Q: The surface this nanobody covers on a Lactobacillaceae GTP cyclohydrolase takes in the acidic end of a helix, the loop after it and a nearby strand.

The target is: MFESNHARYASYGTVAALPGEMIDAVWQIIDDDLQGLFPLANLLTFKLHNNQGQTTFEYVQTDDDQEVTLRAGFDTQFGYTPELPATVLAYDDGDSQIILLPSETAEH

The starting binder is: QVQLQESGGGLVQAGGSLRLSCAASGNISSFNHMGWYRQAPGKEREFVAAILKSGQTIYADSVKGRFTISRDNAKNTVYLQMNSLKPEDTAVYYCASNKQKYWGQGTQVTVSS

Here is the predicted structure of the unmutated complex.
Amino acid sequence: MFESNHARYASYGTVAALPGEMIDAVWQIIDDDLQGLFPLANLLTFKLHNNQGQTTFEYVQTDDDQEVTLRAGFDTQFGYTPELPATVLAYDDGDSQIILLPSETAEH
Amino acid sequence: QVQLQESGGGLVQAGGSLRLSCAASGNISSFNHMGWYRQAPGKEREFVAAILKSGQTIYADSVKGRFTISRDNAKNTVYLQMNSLKPEDTAVYYCASNKQKYWGQGTQVTVSS
Repeated sequence: MFESNHARYASYGTVAALPGEMIDAVWQIIDDDLQGLFPLANLLTFKLHNNQGQTTFEYVQTDDDQEVTLRAGFDTQFGYTPELPATVLAYDDGDSQIILLPSETAEH
Repeated sequence: QVQLQESGGGLVQAGGSLRLSCAASGNISSFNHMGWYRQAPGKEREFVAAILKSGQTIYADSVKGRFTISRDNAKNTVYLQMNSLKPEDTAVYYCASNKQKYWGQGTQVTVSS
């Protein structure tokens, strides 16, 4: 899942809620840091945290019972604001890949 | 063309400690990450810990706070310090690198109650 040679998009909600560099950072975390460590599910969860005024993306992996099996924080130098979404998702349907908000999952 | 060899496994009492080593025949500083995986009998291989090229470390929740991964680039070696061992940590431990392209042969860790 999440091979980088597939088409990649961001949802309308994501483009409205995140600066483009933060959207790019989610793809970089997937490609450079997560890919090849363990099998990636088709839906990845990233929580955004205020880390002393800067944004940390926390990747959260769960099992089929929704129990957390792994948390990995990726610090950035991007400024944190309260208007940032608490969670963004990455979804791979096998053909294309999209970053979206939890409120948008019914549309995909 | 990289070869990985694990060592340091063995039998230990619950609450004890072991240090695993993964010696590489090639230059590990160019890899995106190095990691430890384990497989208990009848179970699928699972992720334990990784160290990224940046030096950042990632741990499965089941081992966080008890296990520490580290790297010595001069020795081309990655370590897994395992403290407060539990019987459920019993498994064959594998070192892997370069998006799991290269694997060691494994080292047995047995934790007795």

How do they fit together?

A: The structures and binding effects here are all computed estimates, untested by experiment. Numbering runs sequentially along each chain, without an antibody scheme. The binder's His33, Tyr37, Ala50 and Gln100 gather around Leu37 in the target's loop, while its Gln56, Ile58 and Asp61 line the target's strand from Thr69 to Phe74. Each round swaps binder residues in the working design, the best so far.

Q: Up, down or flat: predicted binding after Leu52 to Met, Tyr59 to Trp and Lys99 to Gly?

A: Far down, with no reliable pose to inspect. In CDR2, Leu52 rests on target Asp33 and Tyr59 grazes target Leu70. In CDR3, Lys99 hydrogen-bonds to the target's Asp31 backbone. Any of these changes could be responsible, and the starting binder stays.

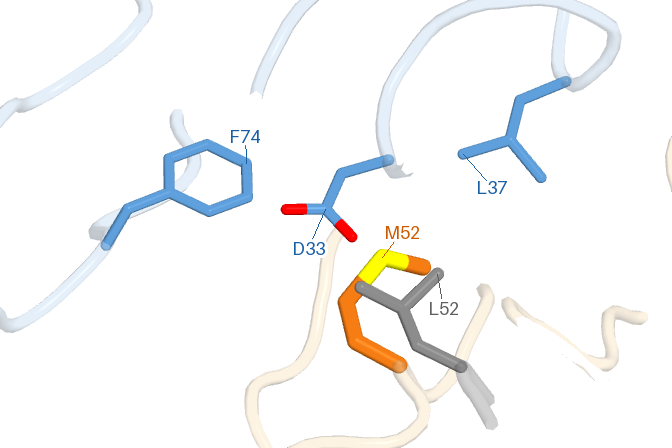
Leu52 to Met near target Asp33, Leu37 and Phe74, with the old side chain gray, the new orange and the target blue. Here and below, any dashes link polar atoms that lie close in one sampled model; the discussion ignores those that don't recur across predictions.

Q: Do Asn32 to Arg and Leu52 to Lys weaken the modeled interaction?

A: Yes, severely. Asn32, in CDR1, only brushes target Asp32. Positive charges beside the target's Asp32 and Asp33 look attractive, but no dependable complex emerges, so both are dropped.

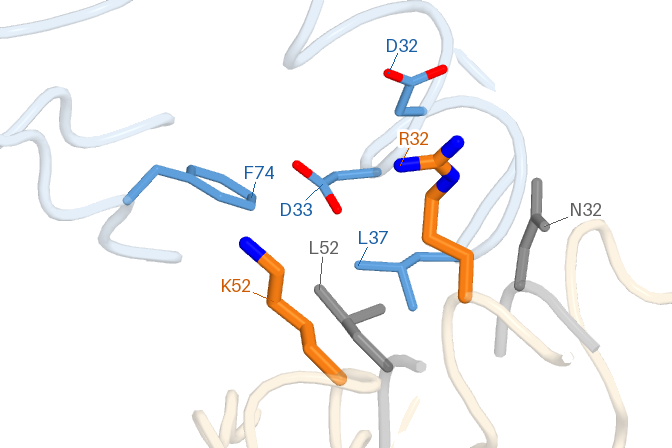
Asn32 to Arg and Leu52 to Lys near target Asp32, Asp33 and Leu37.

Q: Do Leu52 to Phe, Tyr59 to Leu and Lys99 to Gln help or hurt?

A: They hurt predicted binding badly, leaving the pose uncertain, and none is kept. Phenylalanine stays hydrophobic, but its ring may not fit where leucine meets target Asp33. The other swaps cloud that inference.

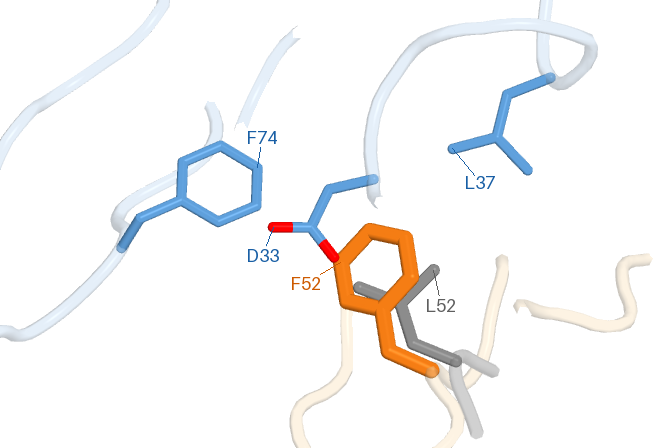
Leu52 to Phe near target Asp33, Leu37 and Phe74.

Q: True or false: Leu52 to Tyr, Ile58 to Tyr and Gln100 to Asn strengthen predicted binding.

A: False; it gets far weaker, with no trustworthy placement, so all are discarded. Ile58, in CDR2, lies against target Leu70 and Ala72, where a ring may crowd. Gln100, in CDR3, hydrogen-bonds to the target's Gly36 and Leu37 backbone, which the shorter asparagine might not reach.

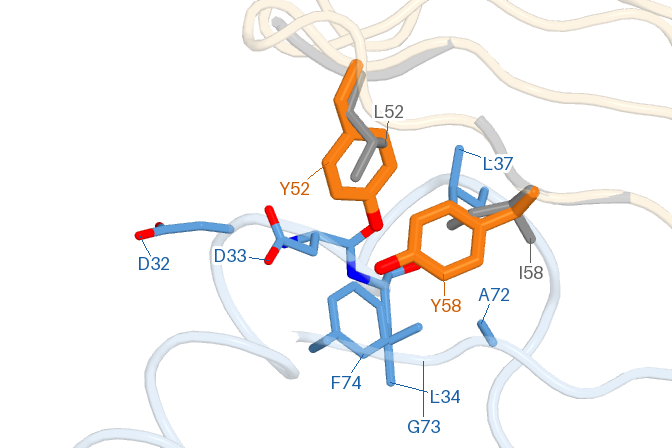
Leu52 to Tyr and Ile58 to Tyr, overlaid on the earlier pose near target Asp33, Leu37 and Ala72.

Q: After Gln56 to Lys, Lys99 to Asn and Lys101 to Arg, is the binder predicted to attach better?

A: Yes, it attaches better, and this becomes the working design. Lys56, in CDR2, keeps glutamine's hydrogen bond to the target's Gly73 backbone and its packing on Phe74. Asn99 gives up target Asp31 and Gln35 but still touches Gly36, while Arg101, in CDR3, makes no lasting contact.

Elsewhere, framework Asp61 gains a salt bridge to target Arg71, and Lys64 bonds to that residue's backbone. Leu52 picks up packing on target Leu37 as Tyr37 loses it. These shifts may explain the gain, but no single swap can take credit.

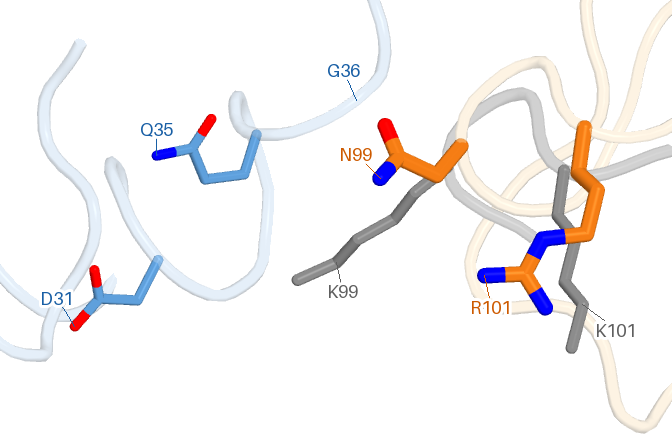
Lys99 to Asn and Lys101 to Arg, with target Asp31, Gln35 and Gly36.

Q: Predicted binding after Phe31 to Leu and Ala50 to Val: up, down or flat?

A: Sharply down, and the pair is set aside. Phe31, in CDR1, has no steady contact, and Ala50, in CDR2, just skims target Leu37. Those contacts don't explain why the pose becomes unreliable.

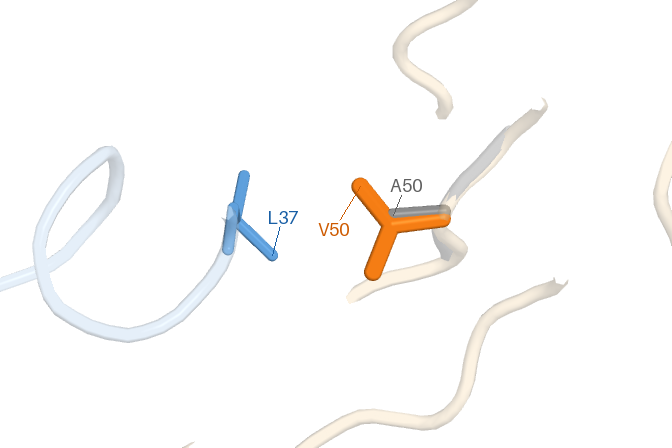
Ala50 to Val, overlaid on the earlier pose beside target Leu37.

Q: Do Leu52 to Gly and Tyr59 to Phe weaken the predicted interaction?

A: Yes, greatly; no clear docking remains, and neither is kept. Glycine removes the side chain covering target Asp33 and Leu37, plausibly leaving a gap. Phenylalanine removes a hydroxyl from a residue that only grazes target Leu70 and Arg71.

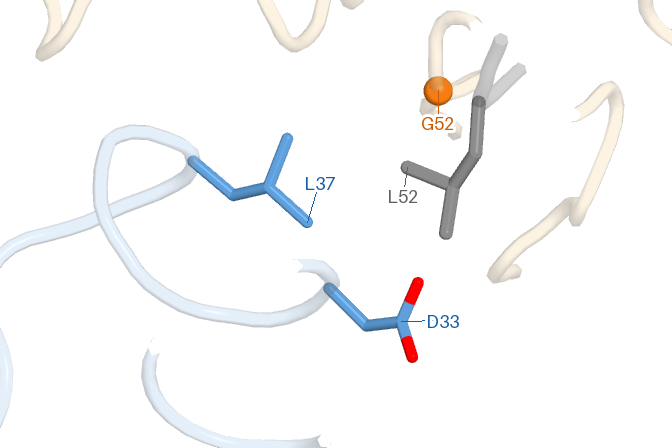
Leu52 to Gly beside target Asp33 and Leu37.

Q: Do Phe31 to Leu, Ala50 to Val and Lys53 to Arg help or hurt?

A: They hurt heavily in the model, which again finds no convincing pose. Position 53, in CDR2, has no steady contact to start with, and arginine there doesn't rescue the other two swaps. The working design stands.

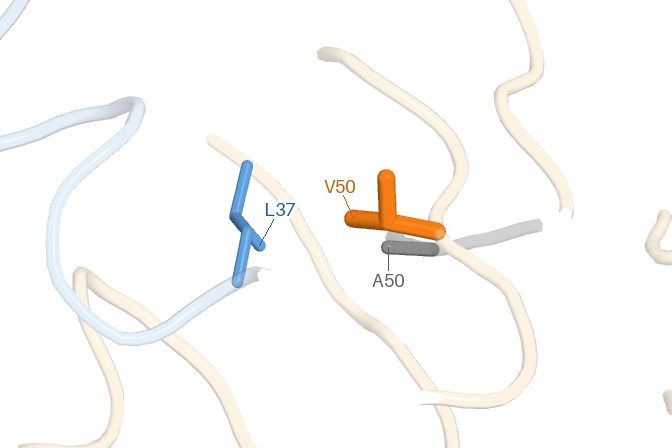
Ala50 to Val next to target Leu37.

Q: True or false: His33 to Lys, Ala50 to Val and Thr57 to Leu strengthen modeled binding.

A: True, binding improves, and all three carry forward. In CDR1, His33 bonds to the target's Gln35 backbone and packs on Gly36 and Leu37. Lys33 trades the Gly36 contact for packing on target Asp33 and adds a bond to the Asp32 backbone. A long, positive side chain plausibly suits the exposed carbonyls at this acidic helix end.

Val50 now sits against target Leu37, while Leu57, in CDR2, makes no steady contact. Valine featured in two setbacks, so its effect probably depends on the accompanying residues.

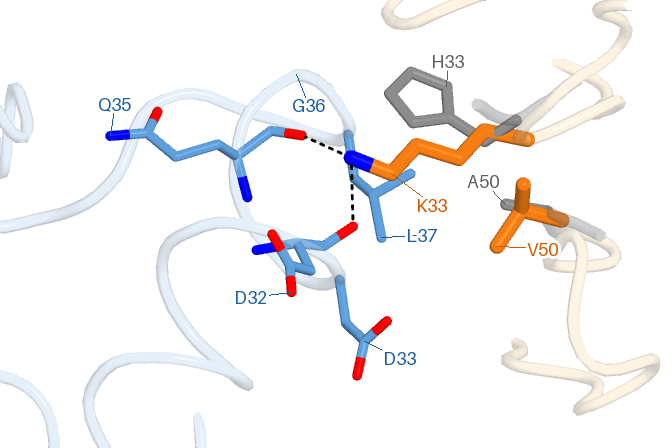
His33 to Lys and Ala50 to Val, with target Asp32, Asp33, Gln35 and Leu37.

Q: With Met34 to Val and Lys53 to Arg, is the binder expected to attach better?

A: No, about as before, so the working design is unchanged. Neither position 34, in CDR1, nor 53 holds on to the target before or after. Lys33 gains a bond to the target's Asp33 backbone without evident benefit.

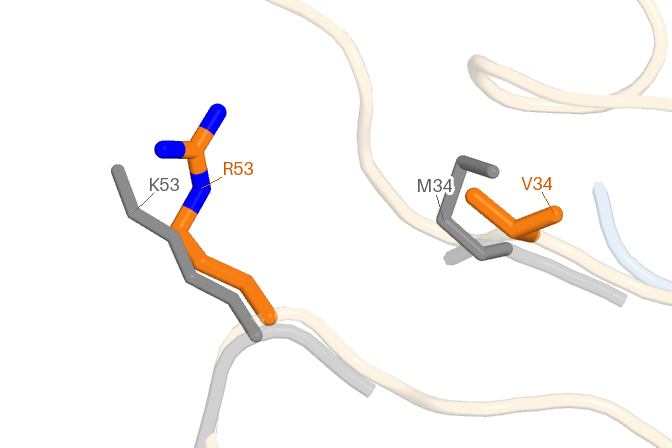
Met34 to Val and Lys53 to Arg, with no target residue close enough to draw.

Q: Up, down or flat: modeled binding after Leu52 to Ser and Asn99 to Tyr?

A: Steeply down, with the pose unresolved, and both are dropped. Small, polar serine probably cannot replace leucine against target Leu37, and tyrosine adds bulk where Asn99 meets target Gly36.

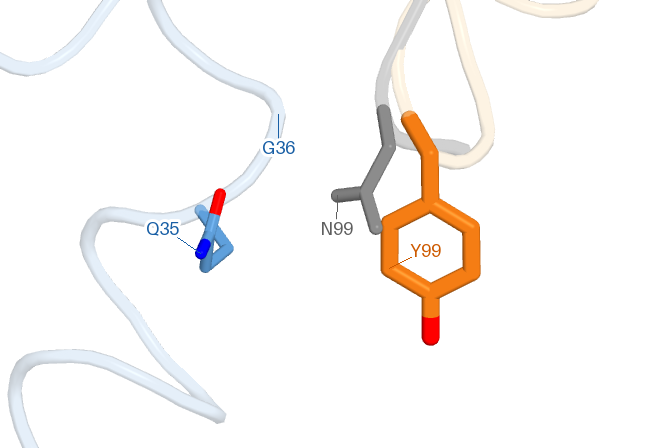
Asn99 to Tyr, overlaid on the earlier pose near target Gln35 and Gly36.

Q: Do Val50 to Ile, Ile58 to Tyr and Asn99 to Tyr weaken the computed interaction?

A: Yes, drastically, so none stays. Each enlarges a residue already touching the target: Val50 at Leu37, Ile58 at Leu70, Ala72 and Phe74, and Asn99 at Gly36. Crowding is plausible, though there is no credible pose to check.

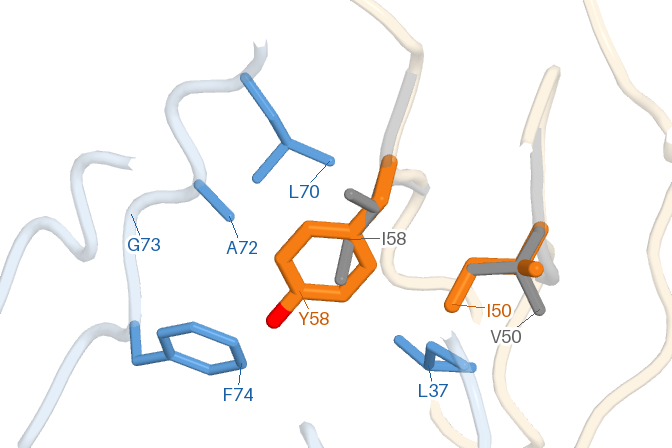
Val50 to Ile and Ile58 to Tyr, overlaid on the earlier pose near target Leu37, Leu70 and Ala72.

Q: Do Lys56 to Arg, Ile58 to Gln and Tyr59 to Leu help or hurt?

A: They hurt the prediction greatly, leaving the binder's placement doubtful, and are discarded. Glutamine puts a polar group at the target's hydrophobic Leu70, Ala72 and Phe74 patch, and arginine may disturb the bond to target Gly73.

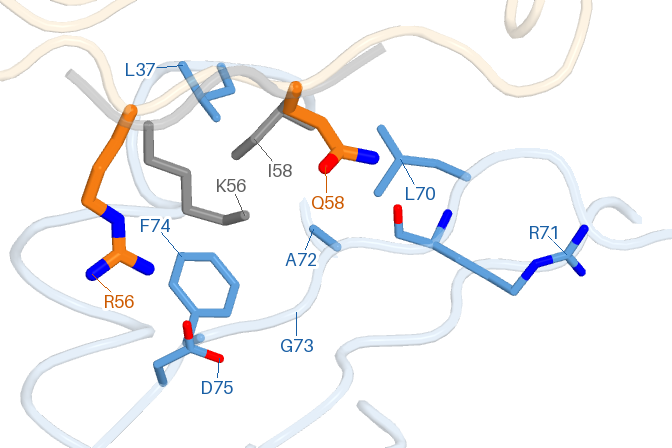
Lys56 to Arg and Ile58 to Gln, overlaid on the earlier pose along target Leu70 to Phe74.

Q: True or false: Val50 to Trp, Leu52 to His and Gln100 to Phe strengthen predicted binding.

A: False; it becomes much weaker, with no settled pose, and the working design stays. Three rings arrive around target Leu37, and phenylalanine's side chain cannot make hydrogen bonds like glutamine's to the target's Gly36 and Leu37 backbone.

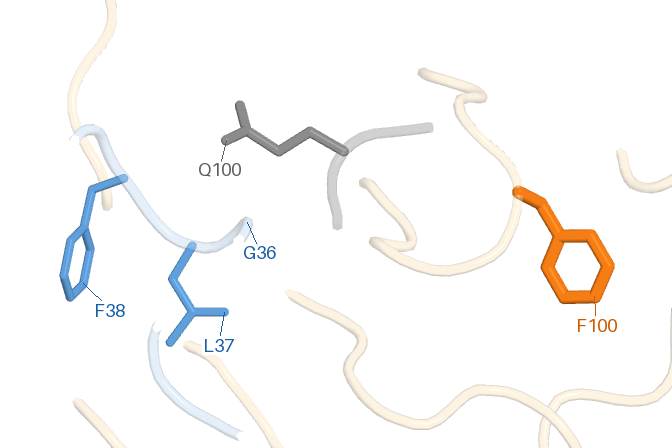
Gln100 to Phe, overlaid on the earlier pose near target Gly36, Leu37 and Phe38.

Q: After Leu52 to Ala, Ile58 to Leu and Tyr59 to Phe, should the modeled binder attach better?

A: No, it attaches far less well, without a dependable pose, so these go too. Alanine shortens the reach toward target Asp33 and Leu37, and leucine moves the branch that faces the target's strand. Shape may matter as much as hydrophobicity.

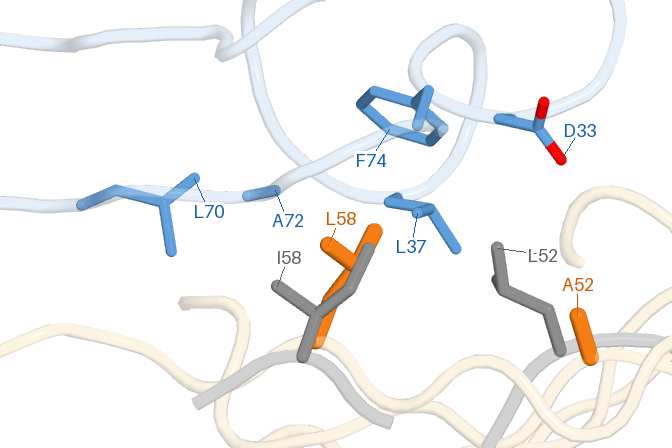
Leu52 to Ala and Ile58 to Leu near target Asp33, Leu37, Leu70 and Ala72.

Q: Up, down or flat: predicted binding after Lys33 to Leu, Val50 to Trp and Asn99 to Ser?

A: Far down, with no reliable complex, and nothing carries forward. Leucine lacks the amino group to bond with the target's Asp32 and Gln35 backbone, tryptophan may crowd target Leu37, and serine offers less surface to target Gly36.

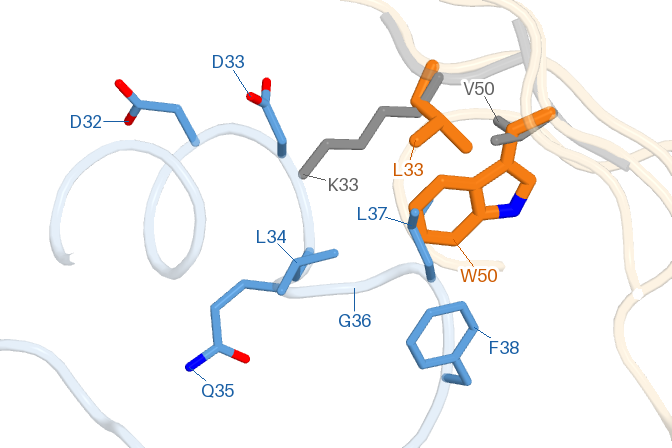
Lys33 to Leu and Val50 to Trp, overlaid on the earlier pose near target Asp32, Gln35 and Leu37.

Q: Do Phe31 to Leu and Met34 to Val weaken the predicted interaction?

A: No, it tightens, giving a new working design. Neither position makes steady contact before or after. Lys33 gains the bond to the target's Asp33 backbone, but that also appears in round 10 without benefit, so contacts don't explain this gain. An indirect effect on CDR1's shape is possible.

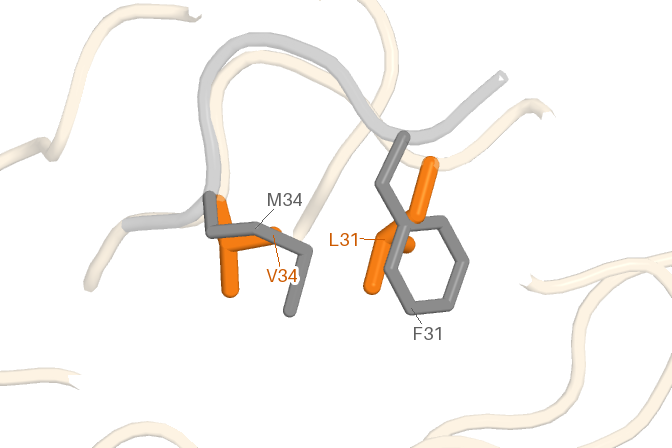
Phe31 to Leu and Met34 to Val, with no target residue near enough to show.

Q: Do Lys33 to Thr, Ile58 to Leu and Tyr59 to Phe help or hurt?

A: They hurt predicted binding severely, leaving the pose in doubt, and are dropped. Threonine is probably too short to replace lysine's bonds to the target's Asp32, Asp33 and Gln35 backbone. The two CDR2 swaps may contribute too.

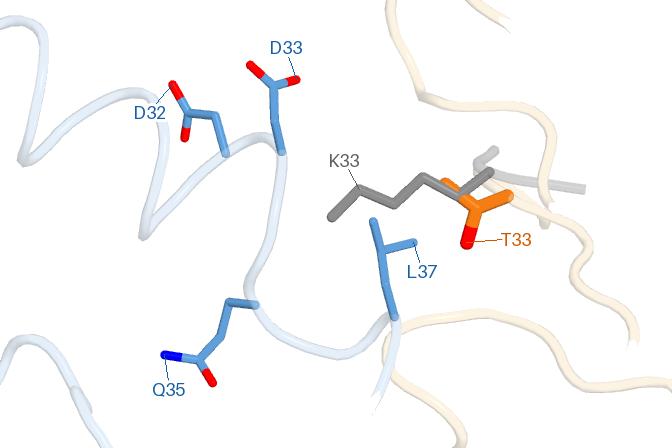
Lys33 to Thr near target Asp32, Asp33, Gln35 and Leu37.

Q: True or false: Lys33 to Phe and Asn99 to Tyr strengthen modeled binding.

A: False; it gets far weaker, and neither is kept. Phe33 packs on target Gly36 and Leu37 but loses all of lysine's hydrogen bonds. Tyr99 bonds backbone to backbone with target Gly36 and lies against Phe38 and Pro39, while Gln100 loses its bonds to target Gly36 and Leu37. The new contacts apparently cannot repay those losses.

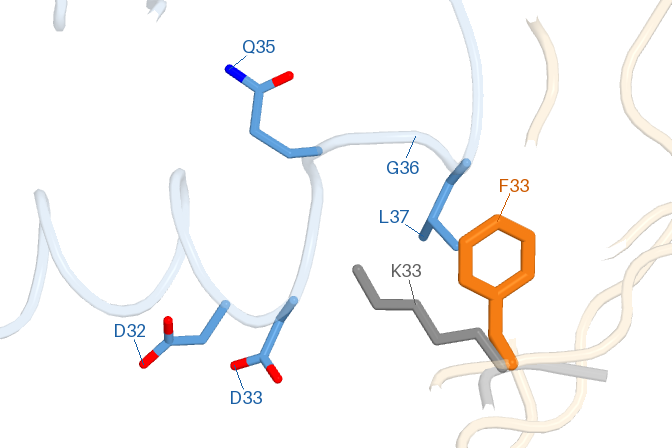
Lys33 to Phe near target Asp32, Asp33, Gln35, Gly36 and Leu37.

Q: Which design is best overall?

A: The one from round 17, predicted to bind far better than the start, with a confidently modeled interface. It carries Leu31, Lys33, Val34, Val50, Lys56, Leu57, Asn99 and Arg101.

Its sequence is: QVQLQESGGGLVQAGGSLRLSCAASGNISSLNKVGWYRQAPGKEREFVAVILKSGKLIYADSVKGRFTISRDNAKNTVYLQMNSLKPEDTAVYYCASNNQRYWGQGTQVTVSS

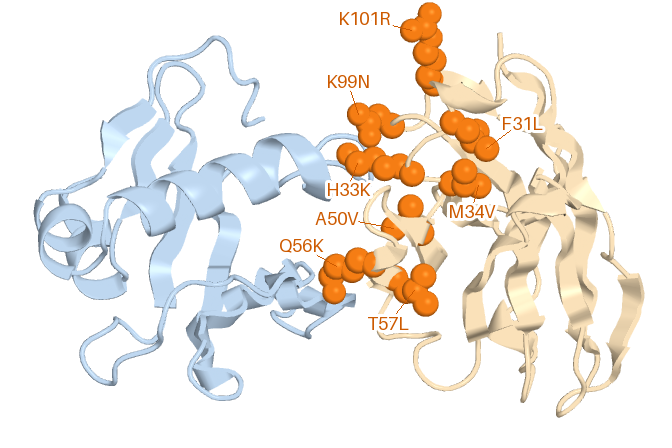
The final complex, with the target pale blue, the binder pale orange and the changed side chains as orange spheres.

Q: What does this target want from a binder?

A: The predictions favor hydrogen-bond donors for its exposed backbone: Lys33 at the target's helix end, Gln100 and Tyr37 at its loop, and Lys56 and Lys64 along its strand, where acidic Asp61 also pairs with target Arg71. They favor snug hydrophobic packing too: Val50 and Leu52 on target Leu37, Ile58 on target Leu70 and Ala72, and Phe47 on target Phe38 and Leu70. Modest, polar Asn99 sits against target Gly36.

They disfavor bulky rings at binder positions 50 and 99, and giving up the bonds at 33 or 100. Every variant replacing Leu52, Ile58 or Tyr59 fares far worse, though always alongside other swaps, so keeping those three is prudent without each being shown essential.